Q: The target is a bacterial molybdopterin converting factor, subunit 1: MKIEIRLFATFREGRFKKEVWDLPEGTKVIDVLNRLGIKPEEIAILLVNGLDAEPDRVLKDGDYISLFPPVGGG

The starting binder is a nanobody of 117 residues: QWQLVESGGGLVQAGGSLRLSCTASGFPVSSVRMGWYRQTAGNEREWVAFILPGGTTYYADSVKGRFTISRDNAKNTVYLQMNSLKPEDTAVYYCAAYDKATKRTSWGQGTPVTVSS

Predicted starting complex, target first:
Amino acid sequence: MKIEIRLFATFREGRFKKEVWDLPEGTKVIDVLNRLGIKPEEIAILLVNGLDAEPDRVLKDGDYISLFPPVGGG
Amino acid sequence: QWQLVESGGGLVQAGGSLRLSCTASGFPVSSVRMGWYRQTAGNEREWVAFILPGGTTYYADSVKGRFTISRDNAKNTVYLQMNSLKPEDTAVYYCAAYDKATKRTSWGQGTPVTVSS
Repeated sequence: MKIEIRLFATFREGRFKKEVWDLPEGTKVIDVLNRLGIKPEEIAILLVNGLDAEPDRVLKDGDYISLFPPVGGG
Repeated sequence: QWQLVESGGGLVQAGGSLRLSCTASGFPVSSVRMGWYRQTAGNEREWVAFILPGGTTYYADSVKGRFTISRDNAKNTVYLQMNSLKPEDTAVYYCAAYDKATKRTSWGQGTPVTVSS
């Protein structure tokens, strides 16, 4: 199945802005996070298809994940 | 029983401006991730802007530089200032509050915005 991954702010550093991965059926959000080297506690906003989701969410073909850190600032 | 009431939508010409308001009850807006979404007929809701409790903001690429999310904690209200409006900004705009404890999003009823050319 094909999953799009969208990274924001400091999550882009050393990675990418947007990529499409071909992943096995039954892959969960947490499996994607592990492959990215991003821990759930580092994430301020985790979206699947634009809506809040949990790391244990099972992904479907065509889903997109958006990850935002709690970057400080004024 | 978190409640959100949007207001400020309407009809505006392209290049114009509108300010949307979202008044919350049941929780302080300063302690919750607040956001604006928009939806066109036949499509899924898409996020537009977020404001985190610490004040960090995020914007969708399509609105960056034109829209500003802010909050007034004394009025328990979140705003979306929309400048340089385009016909493609036409949508129903929804305020959203994410309750981290329950992992649920509370939604307002929406406020329609129409941008005419």

Where do they meet?

A: The site spans the target's strand residues F8, A44, I45, L47 and F68, along with loop residues A9, I43, N49 through E54, and P69 through G74. It is largely hydrophobic, with acidic side chains at D52 and E54. All structures and outcomes here are computed, not measured. Numbering runs sequentially along each chain rather than by an antibody scheme.

Q: The first step is Y58->I in the binder's CDR2. The tyrosine rests against target F68 and hydrogen-bonds to the backbone of P69. Would this variant outcompete the starting design, our incumbent?

A: No, it is predicted to lose. Isoleucine still meets target F68, but it has no hydroxyl to offer the P69 backbone. That missing bond probably contributes to the loss, and Y58 stays.

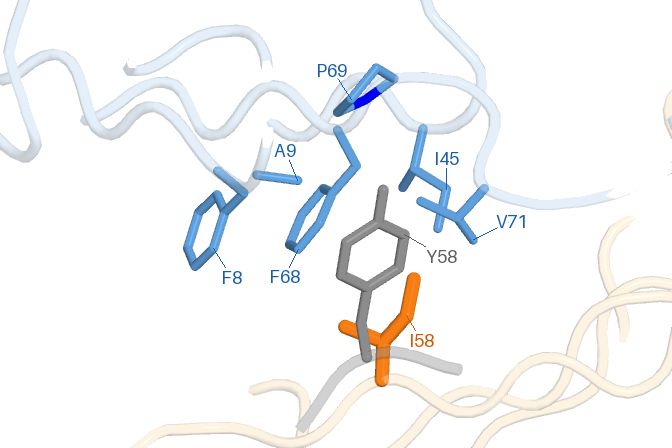
Y58->I near target F68, P69 and V71, with the old side chain gray, the new one orange and target residues blue. The close-ups each come from a single predicted structure, whose polar contacts are dashed; the discussion ignores those that don't recur across predictions.

Q: Binder T56, also in CDR2, only grazes target V71, G72 and G73. Would you expect T56->G to loosen the hold?

A: No, the predicted hold tightens, and this becomes the incumbent. Glycine just brushes target V71, while binder L52 gains contact with target A44. Removing the side chain may let CDR2 settle more snugly against the surface.

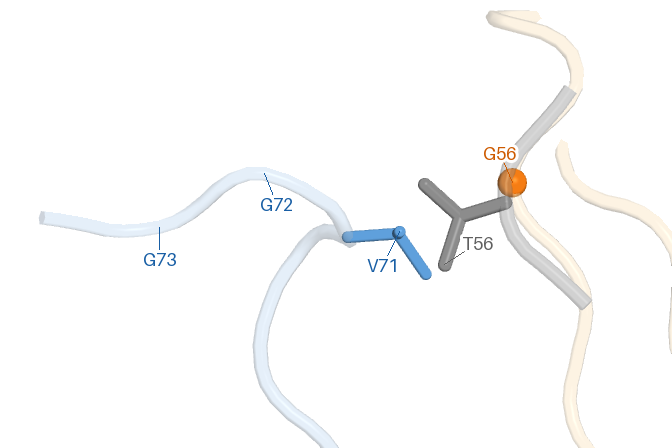
T56->G beside target V71, G72 and G73.

Q: In CDR3, binder K103 lies against target E54 and forms a salt bridge with it. Is K103->G worth synthesizing if my goal is tighter binding?

A: No, it is expected to bind worse, so lysine stays. Glycine hardly reaches E54, and the salt bridge disappears. Binder Y58 gains a hydrogen bond to the backbone of target V71, but that apparently cannot replace a long, positive side chain beside an acidic loop.

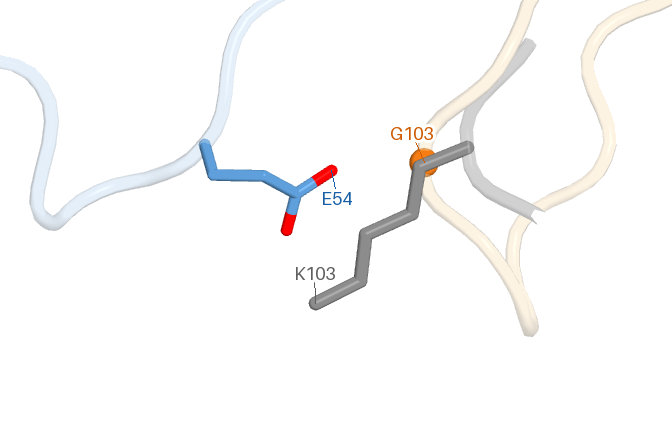
K103->G beside target E54.

Q: Binder F50 in CDR2 sits on target I45 and L47. Would F50->W disrupt binding?

A: Yes, predicted binding suffers badly, and the edit is dropped. Tryptophan keeps both partners and adds target F68, but binder L52 loses target A44, and binder Y98 loses its hydrogen bond to target E54. Target R12 gains a salt bridge with binder D61, yet also has the like charge of binder K64 nearby. The larger ring probably unsettles the surrounding fit.

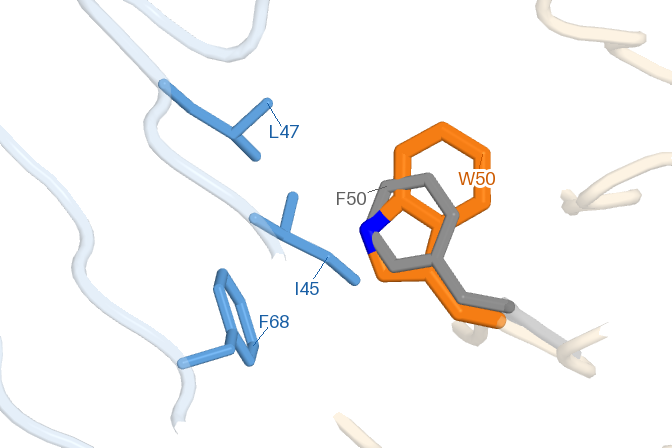
F50->W with target I45, L47 and F68.

Q: Binder T102 in CDR3 has no lasting contact with the target. Classify T102->A as affinity-enhancing, affinity-reducing or neutral.

A: Affinity-enhancing, by prediction, so it joins G56 in the incumbent. Alanine makes no lasting contact either, and the contacts do not explain the gain.

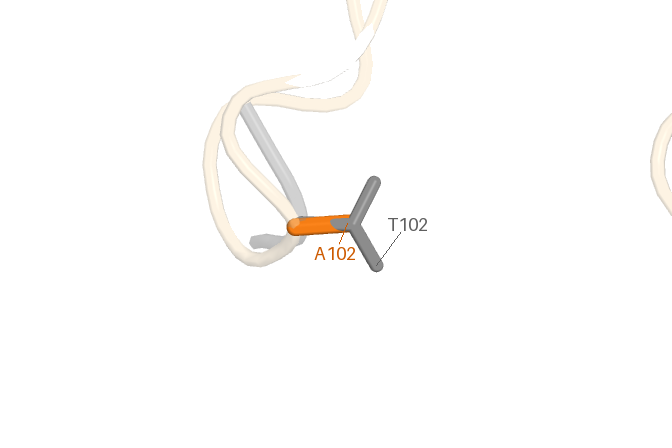
T102->A, with no target residue close enough to be drawn.

Q: Binder Y98 in CDR3 leans on target D52 and hydrogen-bonds to E54. Tell me if Y98->R compromises binding.

A: It doesn't; it strengthens modelled binding, and the edit is carried forward. Arginine still lies against target D52 and now forms a salt bridge with E54. A positive charge likely suits this acidic loop better than tyrosine's neutral hydroxyl does.

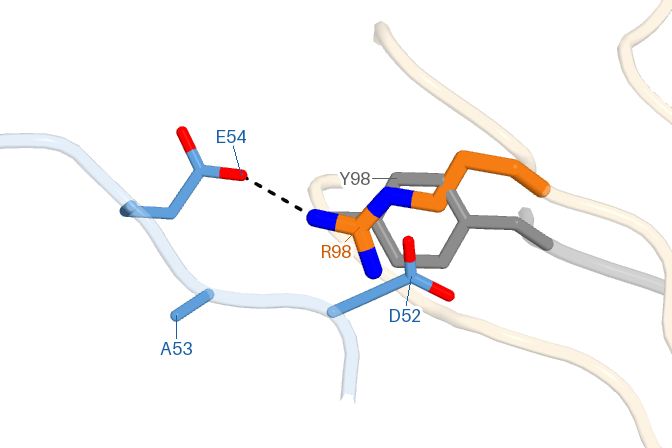
Y98->R with target D52, A53 and E54.

Q: Binder T105 in CDR3 hydrogen-bonds to target D52. Would the T105->D variant outcompete the incumbent?

A: No, it is predicted to lose by a wide margin. The hydrogen bond gives way to a negative charge close to target D52, and binder Y58 loses touch with target A9. Repulsion between the aspartates is the likely cause, and T105 stays.

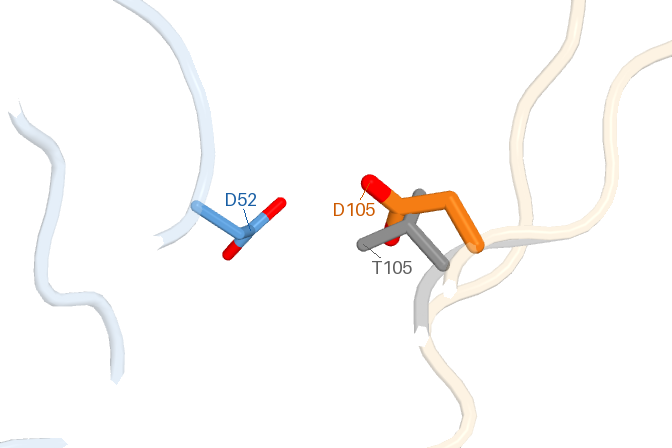
T105->D beside target D52.

Q: F50->W comes up again, now with A102 and R98 in the binder. The phenylalanine still contacts target I45 and L47. Would you expect the edit to loosen the hold here?

A: Yes, the predicted hold loosens sharply, and F50 remains. Tryptophan again adds target F68, but this time the binder's framework W47 loses target F8, L47 and F68. In both backgrounds, extra bulk at position 50 seems to come at the expense of other contacts.

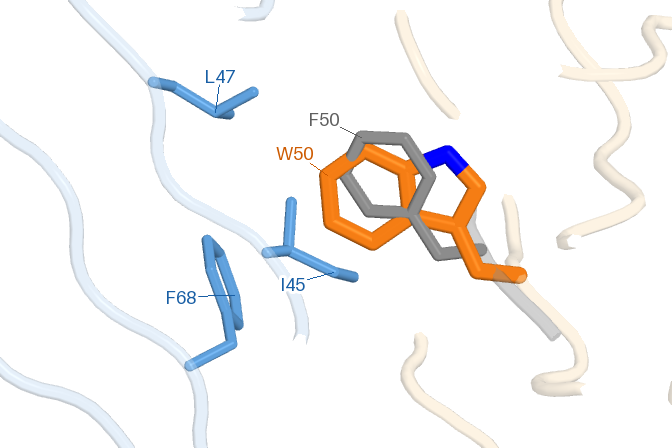
F50->W in this background, with target I45, L47 and F68.

Q: In the incumbent, binder Y58 now touches target A9, F68, V71 and G72, and hydrogen-bonds to the backbones of P69 and V71. Is Y58->R worth synthesizing for tighter binding?

A: No, it is expected to bind far worse, and the incumbent stands. The variant has no reliable modelled placement on the target, so its contacts cannot be described. A flexible, charged side chain is presumably a poor substitute for an aromatic ring on this mostly nonpolar patch.

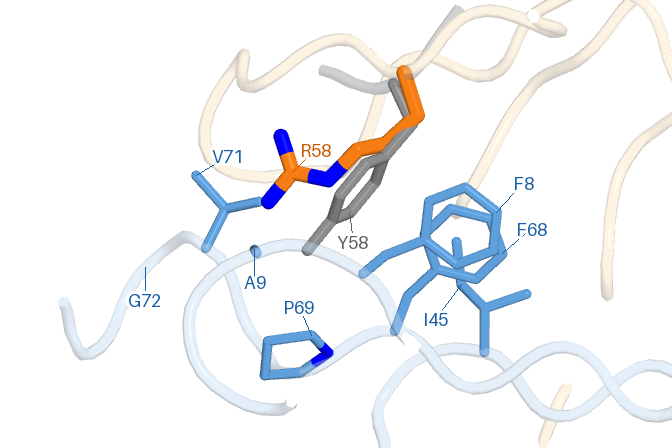
Y58->R with target A9, F68, P69, V71 and G72.

Q: Binder R98 rests on target D52 and makes a salt bridge with E54. Would R98->K disrupt binding?

A: Yes, predicted binding weakens, so arginine stays. Lysine keeps both the D52 contact and the E54 salt bridge, leaving no obvious explanation. Arginine's broad, flat charged group may simply meet the acidic loop with better geometry.

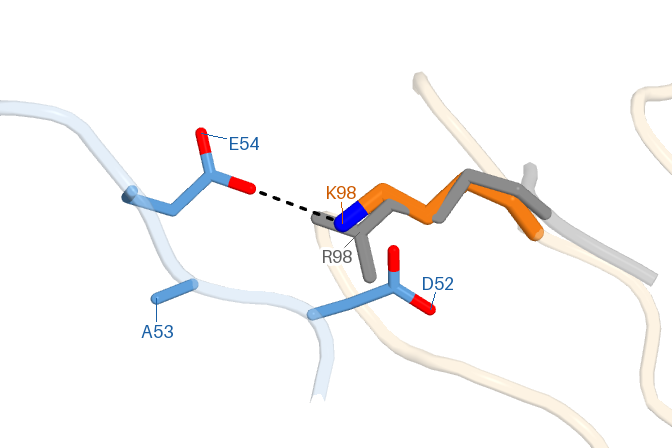
R98->K with target D52, A53 and E54.

Q: Binder K100 in CDR3 hydrogen-bonds to the backbone of target I43. How would you classify the effect of K100->V on affinity?

A: Affinity-reducing, in the predictions, so it is not kept. Valine makes no persistent contact with the target. Its short side chain cannot donate a hydrogen bond, and losing that link probably accounts for the decline.

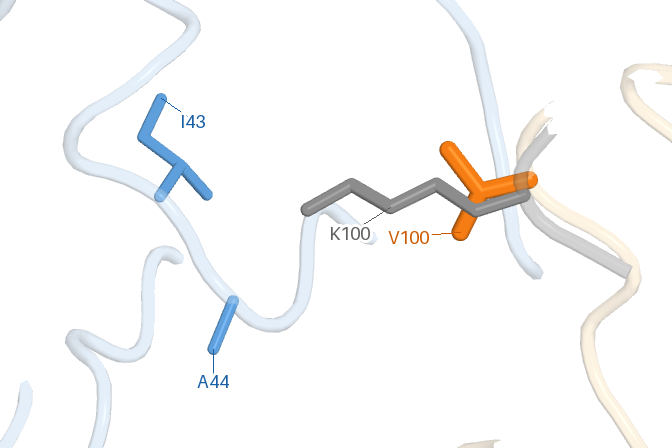
K100->V near target I43 and A44.

Q: The next step is Y58->T, replacing the binder tyrosine that spans target A9, F68, V71 and G72 and bonds to the P69 and V71 backbones. Tell me if it compromises binding.

A: Yes, computed binding is severely compromised, and tyrosine stays. Threonine retains only the contact with target F68. It has a hydroxyl too, but probably on too short a side chain to reach the target's backbone.

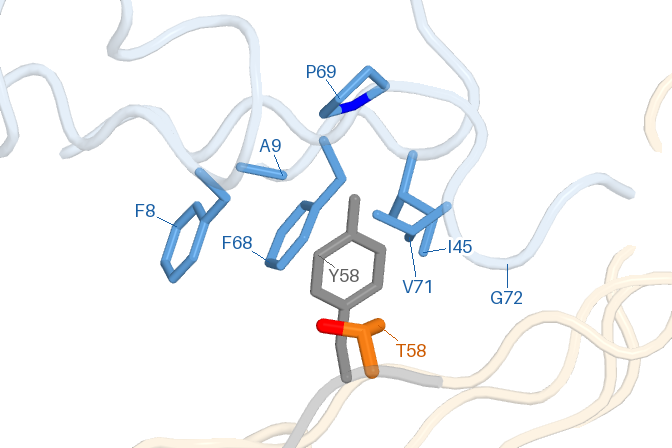
Y58->T with target A9, F68, P69, V71 and G72.

Q: Binder K103 still lies against target E54, though without a salt bridge in this incumbent. Would the K103->R variant outcompete it?

A: Plausibly not; they look evenly matched in the predictions, so the incumbent stays. Arginine keeps the contact and forms salt bridges with target E54 and D56, while binder Y58 no longer nestles against target V71. The changes may offset each other, or the positive charge may already supply most of what this position can give.

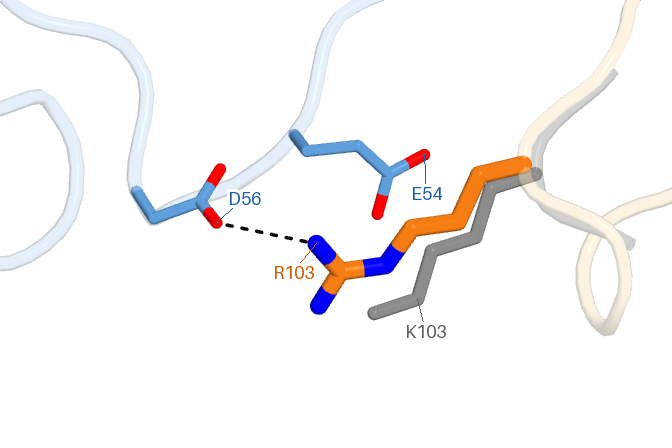
K103->R with target E54 and D56.

Q: Would you expect K103->N, at that same binder lysine beside target E54, to loosen the hold?

A: Yes, the modelled hold is much looser, and the edit is dropped. Asparagine still touches E54, and binder R98 even gains a salt bridge with target D52, so the contacts do not account for the drop. Taken with glycine and arginine, it suggests that this position prefers a long, positively charged side chain.

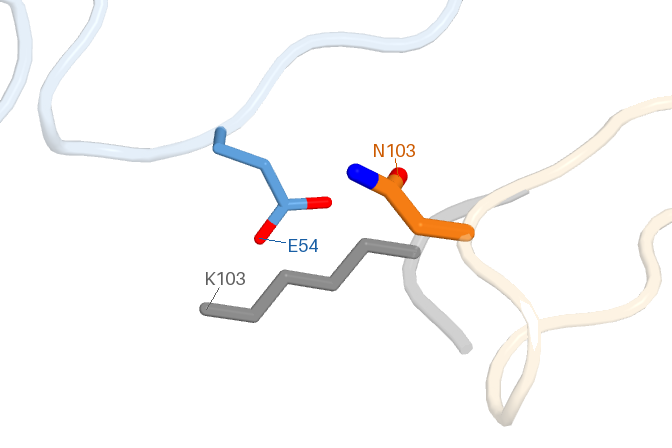
K103->N beside target E54.

Q: Consider Y58->Q, again at the binder tyrosine that covers target A9, F68, V71 and G72 and bonds to the loop's backbone. Is that worth making for tighter binding?

A: No, predicted binding is far worse, and Y58 is retained. Glutamine touches target F68 and V71 but makes neither backbone bond. Binder L52 also loses target A44 and P70, and binder T105 loses its bond to target D52. A flexible polar side chain apparently cannot stand in for a rigid ring that holds its hydroxyl in place.

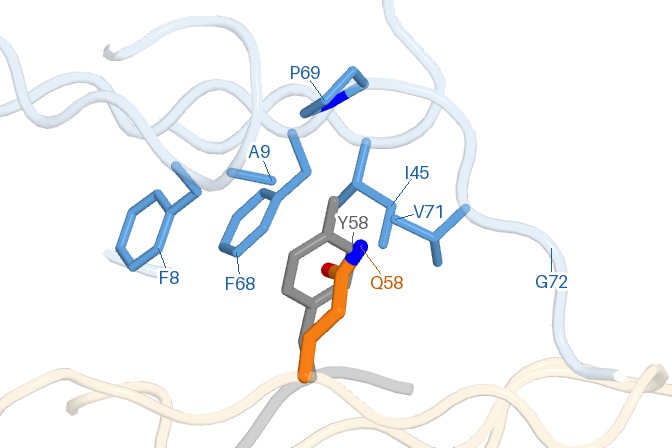
Y58->Q with target A9, F68, P69, V71 and G72.

Q: Binder R33 in CDR1 lies across target I45 and forms a salt bridge with D52. Would R33->Y disrupt binding?

A: Yes, heavily, according to the predictions, so arginine stays. Tyrosine contacts target I45, F68 and P69 and bonds to the P69 backbone, but the salt bridge is gone and the binder shifts on the target. Binder E44 now meets target L51, binder W47 makes a backbone-to-backbone bond with target G50, and binder F50 trades target L47 for F68. Binder L52 loses target A44 and I45. The salt bridge probably helps set the binder's orientation, and the new contacts do not seem to compensate.

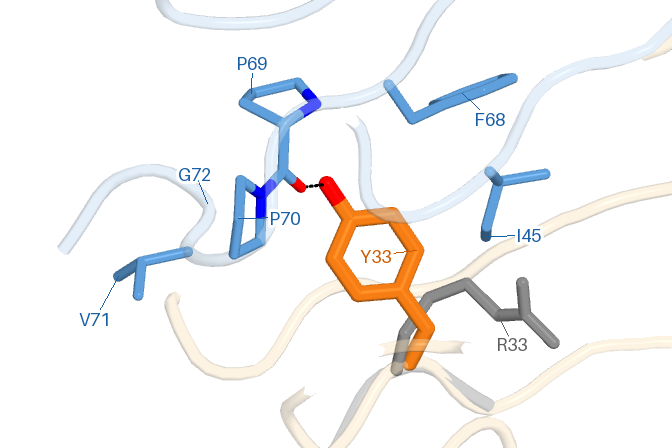
R33->Y, with the old binder laid onto the new pose, near target I45, F68 and P69.

Q: Which design comes out best overall?

A: The one carrying T56->G, T102->A and Y98->R: QWQLVESGGGLVQAGGSLRLSCTASGFPVSSVRMGWYRQTAGNEREWVAFILPGGGTYYADSVKGRFTISRDNAKNTVYLQMNSLKPEDTAVYYCAARDKAAKRTSWGQGTPVTVSS

It is predicted to bind far better than the start, and its interface is modelled with confidence.

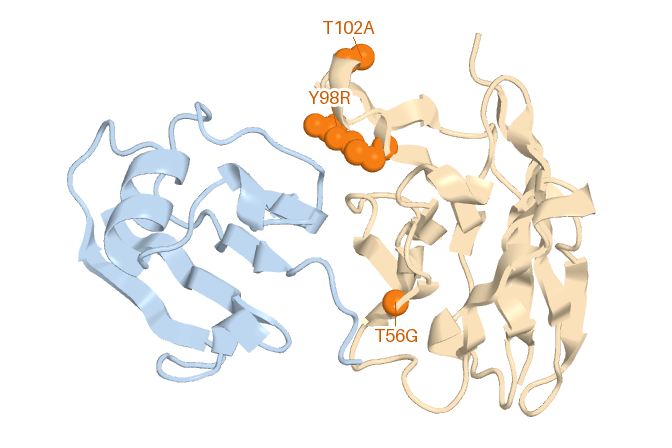
The whole final complex, with the target pale blue, the binder pale orange and the side chains that differ from the start as orange spheres.

Q: What does this target want from a binder?

A: The predictions favor a closely fitted hydrophobic center. Binder W47 covers target F8, L47 and F68, binder F50 meets target I45 and L47, and binder L52 meets target A44, I45 and P70. The framework's Y37 and W107 contact target L51, with Y37 also bonding to the backbone of target G50. Of these positions, only 50 is varied here, and it favors phenylalanine over tryptophan. Binder position 58 favors tyrosine, whose ring and hydroxyl combine nonpolar contact with bonds to the target's backbone.

Around the target's D52 and E54, the predictions favor positive charge on the binder: arginine at 33 and 98, and lysine or arginine at 103. Binder T105 supplies a neutral hydrogen-bond partner for target D52, and binder K100 reaches the backbone of target I43. Glycine at 56 and alanine at 102 are favored despite little or no direct contact.

They disfavor extra bulk at binder position 50, replacing the tyrosine at 58, an acid at 105, and removing the positive side chains at 33, 100 or 103. A new contact is best judged alongside what the rest of the interface gives up to make it.